Client: The target is a globin domain-containing protein from Sulfurimonadaceae: MIPEEHFKNLQKSAPKVAENIHEITERTFTLLFDAHPELKVLFKDVSREYPREFGSAVLALSSLIDRPDKLQLFAVKFKAMHPSVSPEAFGFMFEALLRAMKQVMGLKALPKAINAWDAAITHFREHYL

The starting antibody Fv, numbered sequentially along each chain, is: VH: EVQLQQSGAELVKPGASVKLSCTASGFTFTKYLMHWVKQRPEQGLEWIGRIFPLDGDTKYDPKFQGKATITADTSSNTAYLQLSSLTSEDTAVYYCARGRNFFYWGQGTTLTVSS VL: DIVLTQSQKFMSTSVGDRVSVTCKASQNIGYDLAWYQQKPGQSPKALIYSAKNRYSGVPDRFTGSGSGTDFTLTISNVQSEDLAEYFCQQSNIEYTTFGGGTKLEIK

Predicted complex (target, then binder):
């Protein structure tokens, strides 16, 4: 479980992340593959709907983070979306996601909101992925 | 580049305590689990436990409850393993490793418990 | 507590052969199983994640398979540098477990 302060800030920011999720997703993979072009091959097995599915998964994380049993099942589905992505590559992908949130949302990306998403992503990655 | 640098070999007497260290560089120390693993030839790799340095949360294999204490110092990016009431069964190589996936390992520290 | 059993502690093979190392979990772990190689005098090196996926830089002669309770690491076209001990591993939020290891000797 993440700290209550982070959980509250995560929930408060989720609607704004949702409004921008398409651009955040697009920027995430631009940043990831610019920094780590060798990782492109790990995403070769994703569906044609992957950008939309990834965006939906990011938003789902915010609603599931306080439900360990649901989060366990979600982690299985999340890994299945990109079955060849290694645990190390998830780390780079999530770093790119947080950077993309900052860049796309600009001044609307309050430090408290970014810290809350970082906490949720770190908890998910280290305990479930 | 990720590096885990462990402290040097230790020779200690039975009944004593020892504190082994693992200093991390090349990543954000607070964002990754730090594990300790014991290796004896007959026993293979035995997970001792892990710490999440961000909040100090620890988990231990029941076999090491009361034997091992894992701590972390976020100011020096160092994880520690303290072993108490040492016996000959504690003679082993001890590894630290980073993250749920154990991709990065320290070089190991040899502990010898002998009178 | 989940137990991982590698029933063969010691295996001997020859260069060019195909060898399989097995790992059995005491309960269903899906495909949440990893394989590690440890050469003499070295730290363990990660080979396989999620039962079947090779880490970058791992030769394609290393193949992971299985799910649930029964897992296999297969080394095709064995090379002299494959002399090592091989461990399976799993983690959940509470525990990490390693198999007992399988030492591979190359003749």
């Amino acid at each position: 479980m993440i700290p209550e302060e982070h959980f509250k800030n995560l929930q408060k920011s989720a609607p704004k992340v949702a409004e921008n999720i398409h651009e955040i997703t697009e920027r995430t993979f631009t940043l990831l593959f610019d920094a780590h072009p060798e990782l492109k091959v790990l995403f070769k097995d994703v569906s044609r709907e992957y950008p939309r599915e990834f965006g939906s998964a990011v938003l789902a994380l915010s609603s599931l983070i306080d439900r360990p049993d649901k989060l366990q099942l979600f982690a299985v589905k999340f890994k299945a979306m990109h079955p060849s992505v290694s645990p190390e590559a998830f780390g780079f992908m999530f770093e790119a996601l947080l950077r993309a949130m900052k860049q796309v949302m600009g001044l609307k990306a309050l430090p408290k909101a970014i810290n809350a998403w970082d906490a949720a992503i770190t908890h998910f990655r280290e305990h479930y992925l | 580049e990720v590096q885990l640098q462990q402290s040097g070999a230790e020779l200690v007497k039975p009944g004593a305590s020892v504190k082994l260290s693992c200093t991390a560089s090349g990543f954000t120390f607070t964002k990754y689990l730090m594990h300790w693993v014991k290796q004896r030839p007959e026993q293979g790799l035995e997970w001792i436990g892990r710490i999440f340095p961000l909040d100090g949360d620890t988990k231990y294999d029941p076999k090491f409850q009361g034997k091992a204490t894992i701590t972390a110092d976020t100011s020096s990016n160092t994880a520690y393993l303290q072993l108490s009431s040492l016996t000959s069964e504690d003679t082993a190589v001890y590894y630290c490793a980073r993250g749920r996936n154990f991709f990065y390992w320290g070089q190991g520290t040899t502990l010898t418990v002998s009178s | 507590d989940i137990v991982l059993t590698q029933s063969q502690k010691f295996m001997s093979t020859s260069v060019g052969d195909r060898v399989s190392v097995t790992c059995k979990a005491s309960q269903n772990i899906g495909y949440d199983l990893a394989w590690y190689q440890q050469k003499p005098g070295q730290s363990p090196k990660a080979l396989i994640y999620s039962a079947k996926n090779r880490y970058s830089g791992v030769p394609d002669r290393f193949t992971g398979s299985g799910s649930g309770t029964d897992f296999t690491l297969t080394i095709s076209n064995v090379q002299s540098e494959d002399l090592a001990e091989y461990f399976c591993q799993q983690s959940n939020i509470e525990y990490t477990t390693f198999g007992g290891g399988t030492k591979l000797e190359i003749k």

Consultant: All structures and binding effects here are computational predictions, with no experimental measurements behind them.

Client: What does H:L33K/H:Y104R/L:G30N do? I'm marking heavy and light chains H: and L:, and leaving target residues unprefixed.

Consultant: H:L33 in CDR-H1 rests against E126 and hydrogen-bonds to it through its backbone. H:Y104 in CDR-H3 hydrogen-bonds to E88, while L:G30 has no steady contact. The design is a better predicted binder and becomes the current lead. The lysine adds hydrogen bonds to H127 and the E126 backbone, the arginine forms a salt bridge with E88, and L:N30 just grazes V76. Positive side chains plausibly suit these acidic patches, though no edit is isolated.

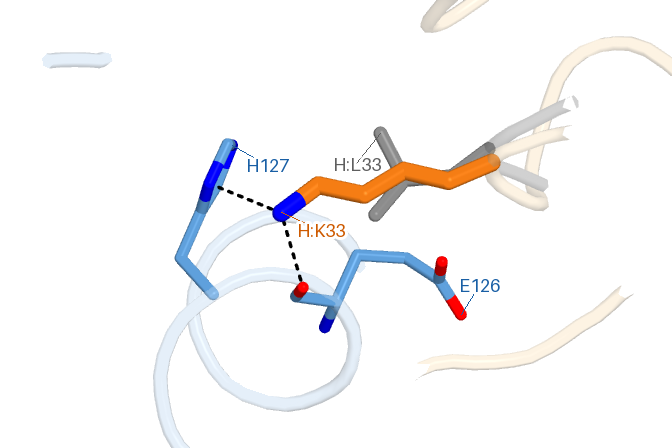
H:L33K beside E126 and H127, with the old side chain gray, the new one orange and target residues blue. Here and below, any dashes link polar atoms that lie close in one sampled model; the discussion ignores those that don't recur across predictions.

Client: What about H:R100L/L:I93L?

Consultant: H:R100 in CDR-H3 lies along the target's C-terminal H127, Y128 and L129, hydrogen-bonding to their backbone. L:I93 in CDR-L3 sits against H127 and Y128. This design underperforms badly in silico, and no reliable binding pose emerges. Leucine's side chain cannot donate hydrogen bonds, a likely cost at H:100, but the altered shape at L:93 may also matter.

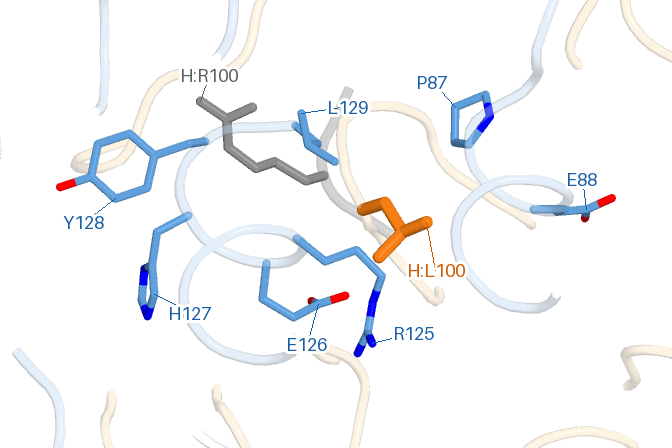
H:R100L laid onto the earlier pose, near P87, E88 and R125 through L129.

Client: And H:F52Y/H:R100S/L:Y49G?

Consultant: H:F52 in CDR-H2 covers T122, E126 and H127, H:R100 holds the C-terminus, and framework residue L:Y49 contacts S84 through P87. The predicted effect is strongly negative. The model cannot place the antibody with confidence; shrinking both the arginine and the tyrosine probably removes too much contact surface.

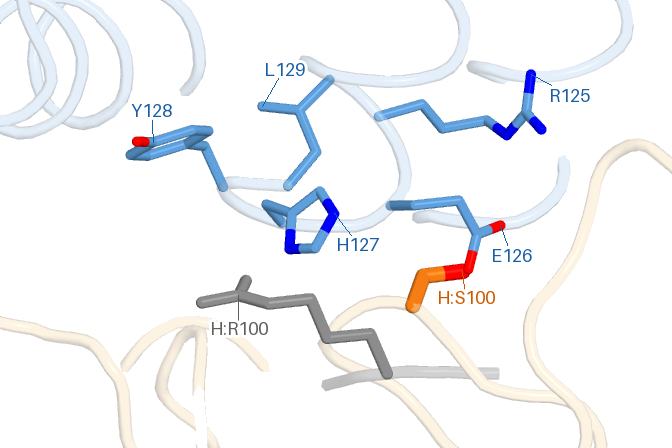
H:R100S with target residues R125 through L129.

Client: How does H:Y32N/H:R104K/L:Y49R fare?

Consultant: H:Y32 leans on R125 and E126, H:R104 pairs with E88, and L:Y49 lines the loop leading to P87. The result is a much poorer predicted binder, again without a trustworthy pose. Lysine keeps the charge at H:104, so losing the aromatic rings may be the larger cost, but the edits cannot be separated.

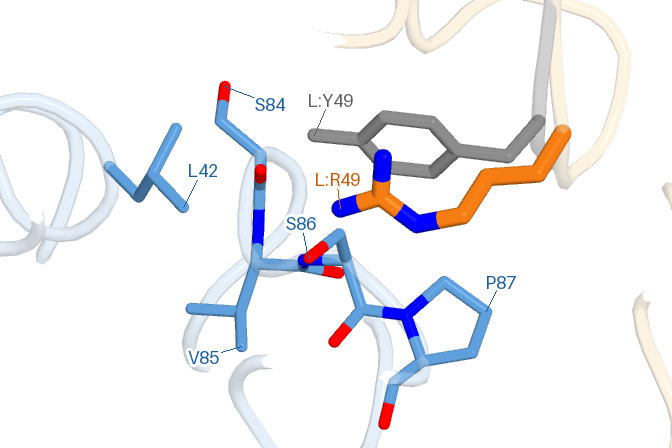
L:Y49R laid onto the earlier pose, near L42 and S84 through P87.

Client: Suppose we make H:R100K/H:R104Y?

Consultant: These arginines engage the C-terminal backbone and E88, respectively. Replacing them is computed to be unfavorable. H:K100 reaches only L129, and H:Y104 offers E88 a hydrogen bond in place of the salt bridge. L:Y55 also loses its bond to E88. Arginine's broad guanidinium group seems to span several backbone oxygens in a way lysine does not, although the lost charge pair could contribute too.

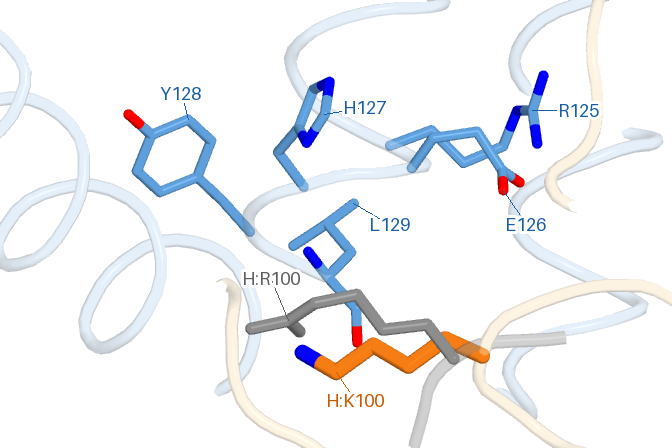
H:R100K alongside R125 through L129.

Client: What happens with H:K31H/L:Y55F?

Consultant: H:K31 in CDR-H1 forms a salt bridge with D118, touches T122 and bonds to R125 through its backbone. L:Y55 in CDR-L2 hydrogen-bonds to E88. The design falls far below the current lead in silico, and its pose is uncertain. Histidine is shorter and mostly neutral, and phenylalanine lacks the hydroxyl, so each edit plausibly deprives a target carboxylate of its partner.

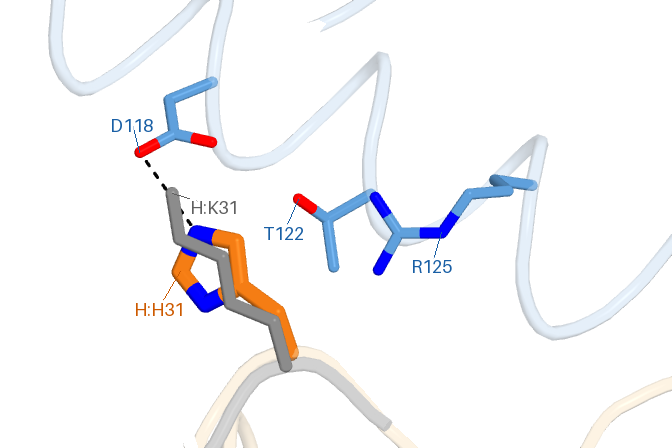
H:K31H near D118, T122 and R125.

Client: How about H:D55E/L:D32E?

Consultant: H:D55 in CDR-H2 makes no lasting contact, and L:D32 in CDR-L1 forms a salt bridge with K79. The predicted effect is positive, and this becomes the current lead. H:E55 now hydrogen-bonds to H123 and H127, L:E32 keeps the K79 bridge, and neighboring H:L54 settles against T122. The extra methylene apparently brings the heavy-chain carboxylate within reach of the histidines, though the light-chain edit may share the credit.

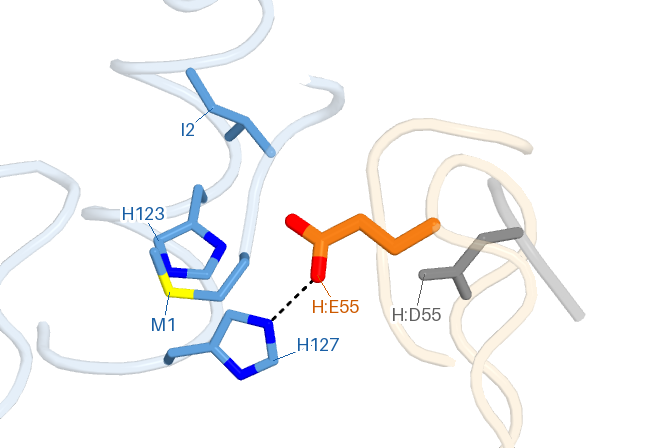
H:D55E with M1, I2, H123 and H127.

Client: What comes of H:Y32H/H:E55S?

Consultant: H:Y32 lies against R125 and E126, and H:E55 bonds to H123 and H127. The pair is computed to be highly unfavorable. H:H32 hydrogen-bonds to E126 but leaves R125, while H:S55 loses touch with the target. H:K33 and H:F52 also stop nestling against H127. Serine, like the original aspartate, is probably too short to reach the histidines.

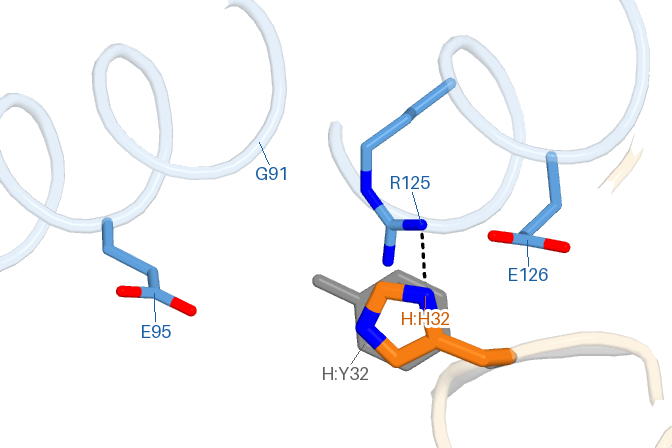
H:Y32H near G91, E95, R125 and E126.

Client: And H:F52Y/H:R98H/L:I93F?

Consultant: H:F52 spans T122, E126 and H127, H:R98 in CDR-H3 only brushes E88, and L:I93 touches Y128. This is a far poorer predicted binder. H:Y52 loses T122 and H:H98 makes no steady contact, while L:F93 spreads over H123, H127 and Y128. Extra contact is evidently no guarantee. The larger side chains might crowd the helix, but the contacts do not settle the cause.

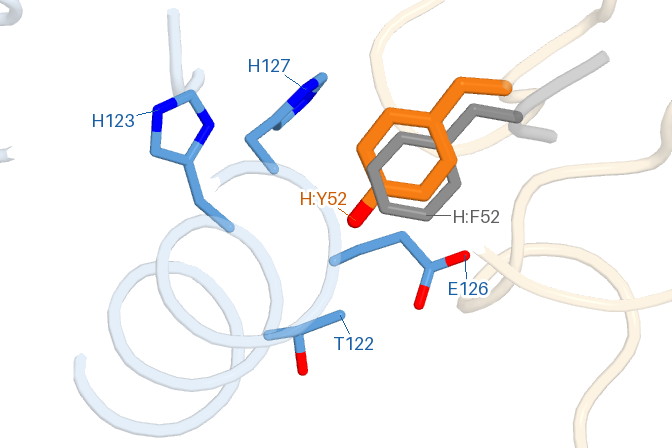
H:F52Y among T122, H123, E126 and H127.

Client: What does H:K33H/H:R98D give?

Consultant: H:K33 engages both E126 and H127, whereas H:R98 is at the fringe of E88. The design underperforms by a wide margin in silico. H:H33 keeps E126 but loses H127, H:D98 stays off the target, and the L:E32 bridge to K79 disappears. Removing positive charges and adding a negative one likely suits this glutamate-bearing surface poorly.

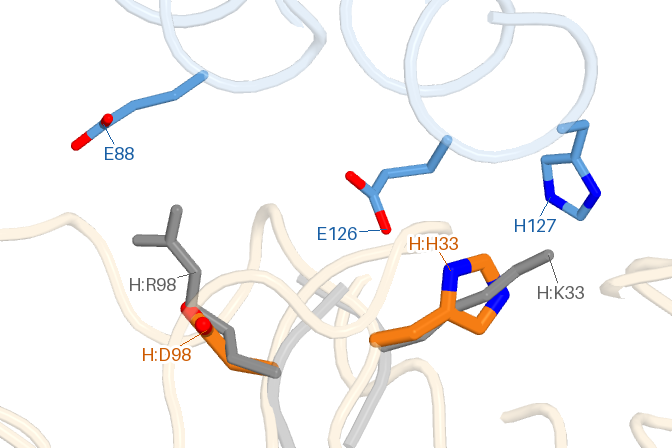
H:K33H/H:R98D with E88, E126 and H127.

Client: What would H:L54R/H:E55Q do?

Consultant: H:L54 rests on T122, next to where H:E55 meets the histidines. The predicted effect is large and negative. H:R54 still touches T122, but H:Q55 no longer holds either histidine. Since glutamine is about as long as glutamate, charge may matter here as well as reach, unless the neighboring arginine is what disturbs the loop.

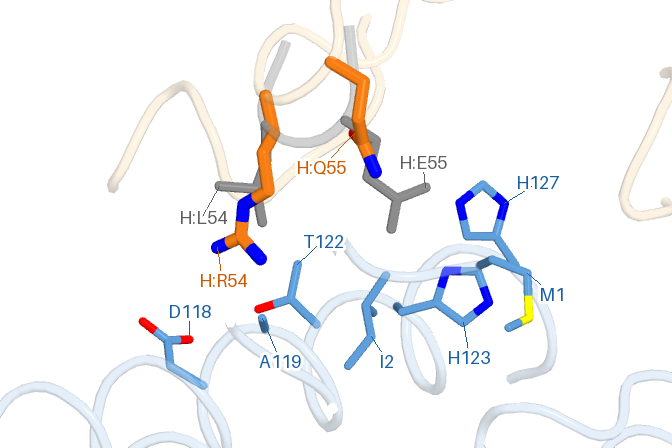
H:L54R/H:E55Q near M1, I2, D118, A119, T122, H123 and H127.

Client: How does H:T30I/H:F103Q compare?

Consultant: H:T30 in CDR-H1 has no regular target contact, and H:F103 in CDR-H3 sits against E88. The design outperforms the current lead in silico and takes its place. H:I30 stays clear of the target, and H:Q103 merely skims P87 and E88. Elsewhere, H:L54 gains A119 and H:E55 bonds to the M1 backbone, while H:Y32 lets go of E126. The edited residues' own contacts do not explain the gain; a subtle resettling of the loops might.

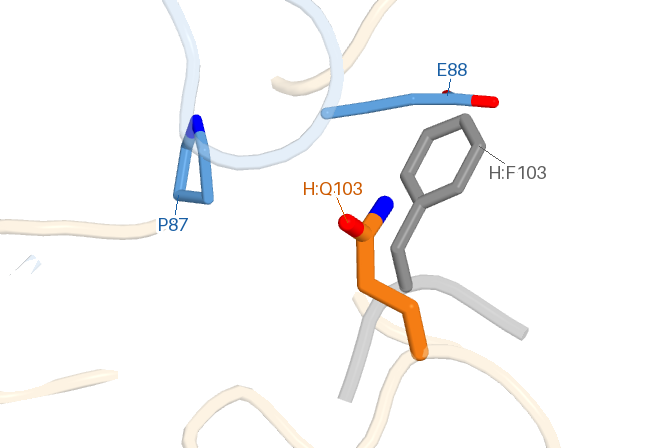
H:F103Q beside P87 and E88.

Client: What about H:F52A/L:Y49F?

Consultant: H:F52 covers T122, E126 and H127, and L:Y49 now rests on S86 and P87. The design is a poorer predicted binder. H:A52 scarcely reaches H127, and H:K33 loses its hydrogen bond to that residue. L:F49 keeps the tyrosine's contacts and adds V85, so the missing ring at H:52 is the likelier cause.

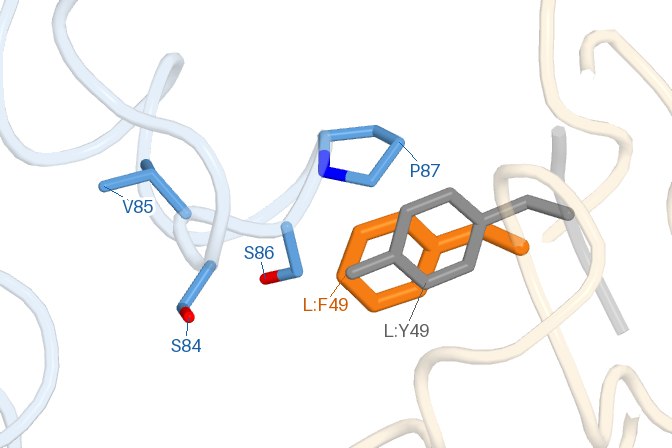
L:Y49F along S84 through P87.

Client: And H:K31Q/H:L54V/L:Y49G?

Consultant: H:K31 pairs with D118, H:L54 contacts A119 and T122, and L:Y49 lies over S86 and P87. The combination is computed to be very unfavorable. The pose moves, H:Q31 offers D118 only a hydrogen bond, H:V54 hardly reaches T122, and L:G49 touches nothing consistently. Giving up a charge pair and shortening the other side chains probably loosens both ends of the interface.

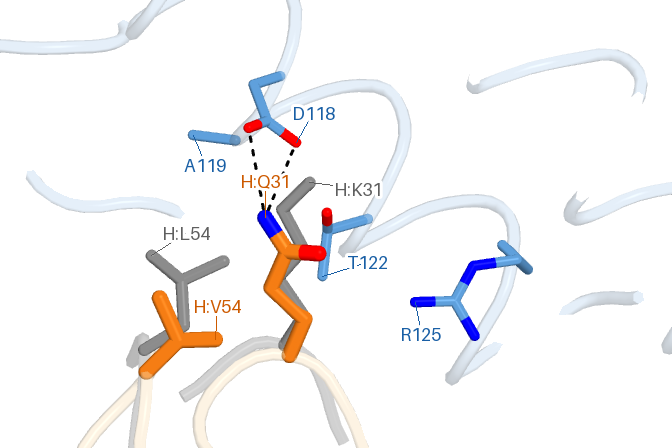
H:K31Q/H:L54V near D118, A119, T122 and R125.

Client: What is the outcome of H:K33L/H:F52Y/L:Y55N?

Consultant: H:K33 and H:F52 both meet E126 and H127, with H:F52 also on T122, and L:Y55 rests against P87. The predicted effect is sharply negative. H:L33 retains E126 but loses H127, H:Y52 again gives up T122, and L:N55 leaves the target. H:E55 loses its bond to H127 too, suggesting that the polar network around this histidine weakens, though any of the edits could contribute.

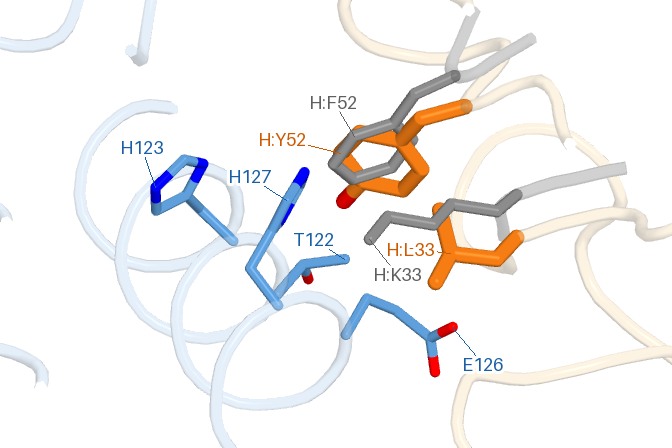
H:K33L/H:F52Y with T122, H123, E126 and H127.

Client: What happens with H:G99E/L:Y49R?

Consultant: H:G99 in CDR-H3 only just meets E126, and L:Y49 lies against S86 and P87. This design underperforms heavily in silico. H:E99 gains a salt bridge with R125 but sits close to the like-charged E126. L:R49 hydrogen-bonds to the backbone of P83, S84 and V85, while the CDR-H2 contacts with A119 and M1 vanish. Repulsion, or crowding where glycine left room, may outweigh the new bonds.

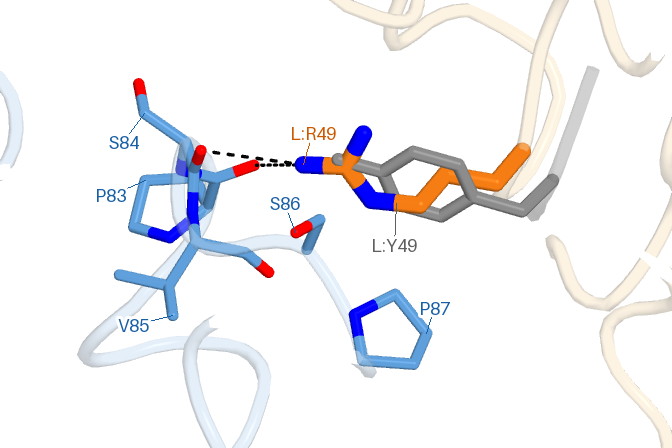
L:Y49R along P83 through P87.

Client: Which design is best overall?

Consultant: The current lead, carrying H:T30I/H:L33K/H:D55E/H:F103Q/H:Y104R/L:G30N/L:D32E. It is a far better predicted binder than the start, with a confidently modelled interface. Its sequence is: VH: EVQLQQSGAELVKPGASVKLSCTASGFTFIKYKMHWVKQRPEQGLEWIGRIFPLEGDTKYDPKFQGKATITADTSSNTAYLQLSSLTSEDTAVYYCARGRNFQRWGQGTTLTVSS VL: DIVLTQSQKFMSTSVGDRVSVTCKASQNINYELAWYQQKPGQSPKALIYSAKNRYSGVPDRFTGSGSGTDFTLTISNVQSEDLAEYFCQQSNIEYTTFGGGTKLEIK

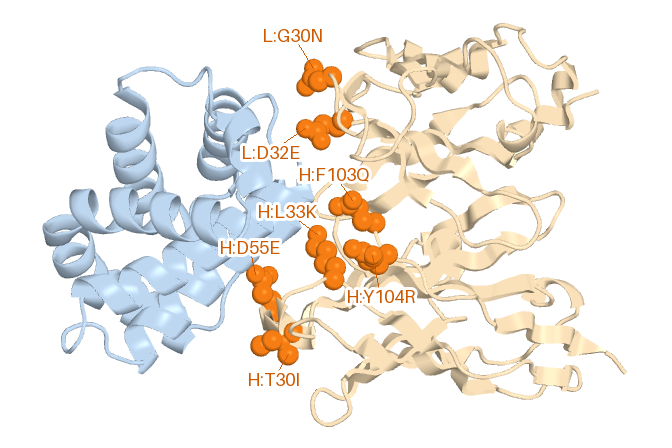
The final complex, with the target pale blue, the binder pale orange and side chains that differ from the start as orange spheres.

Client: So what does this target want from a binder?

Consultant: The predictions favor a close hold on its C-terminal helix and tail: arginine at H:100 for the backbone around H127, lysine at H:33 for E126 and H127, and glutamate at H:55 for H123, H127 and M1. Around these they favor complementary charges, with H:K31 facing D118, H:R104 facing E88 and L:E32 facing K79. Hydrophobic and aromatic side chains complete the fit: H:F52 and H:L54 over T122, H:Y32 against R125, L:I93 by H127 and Y128, and rings at L:49 and L:55 over P87.

They disfavor shortening or neutralizing the charged anchors, removing those rings, using tyrosine at H:52, and adding acids at H:98 or H:99, near E88 and E126. Because the edits come in groups, these preferences are firmer as a pattern than at any single position.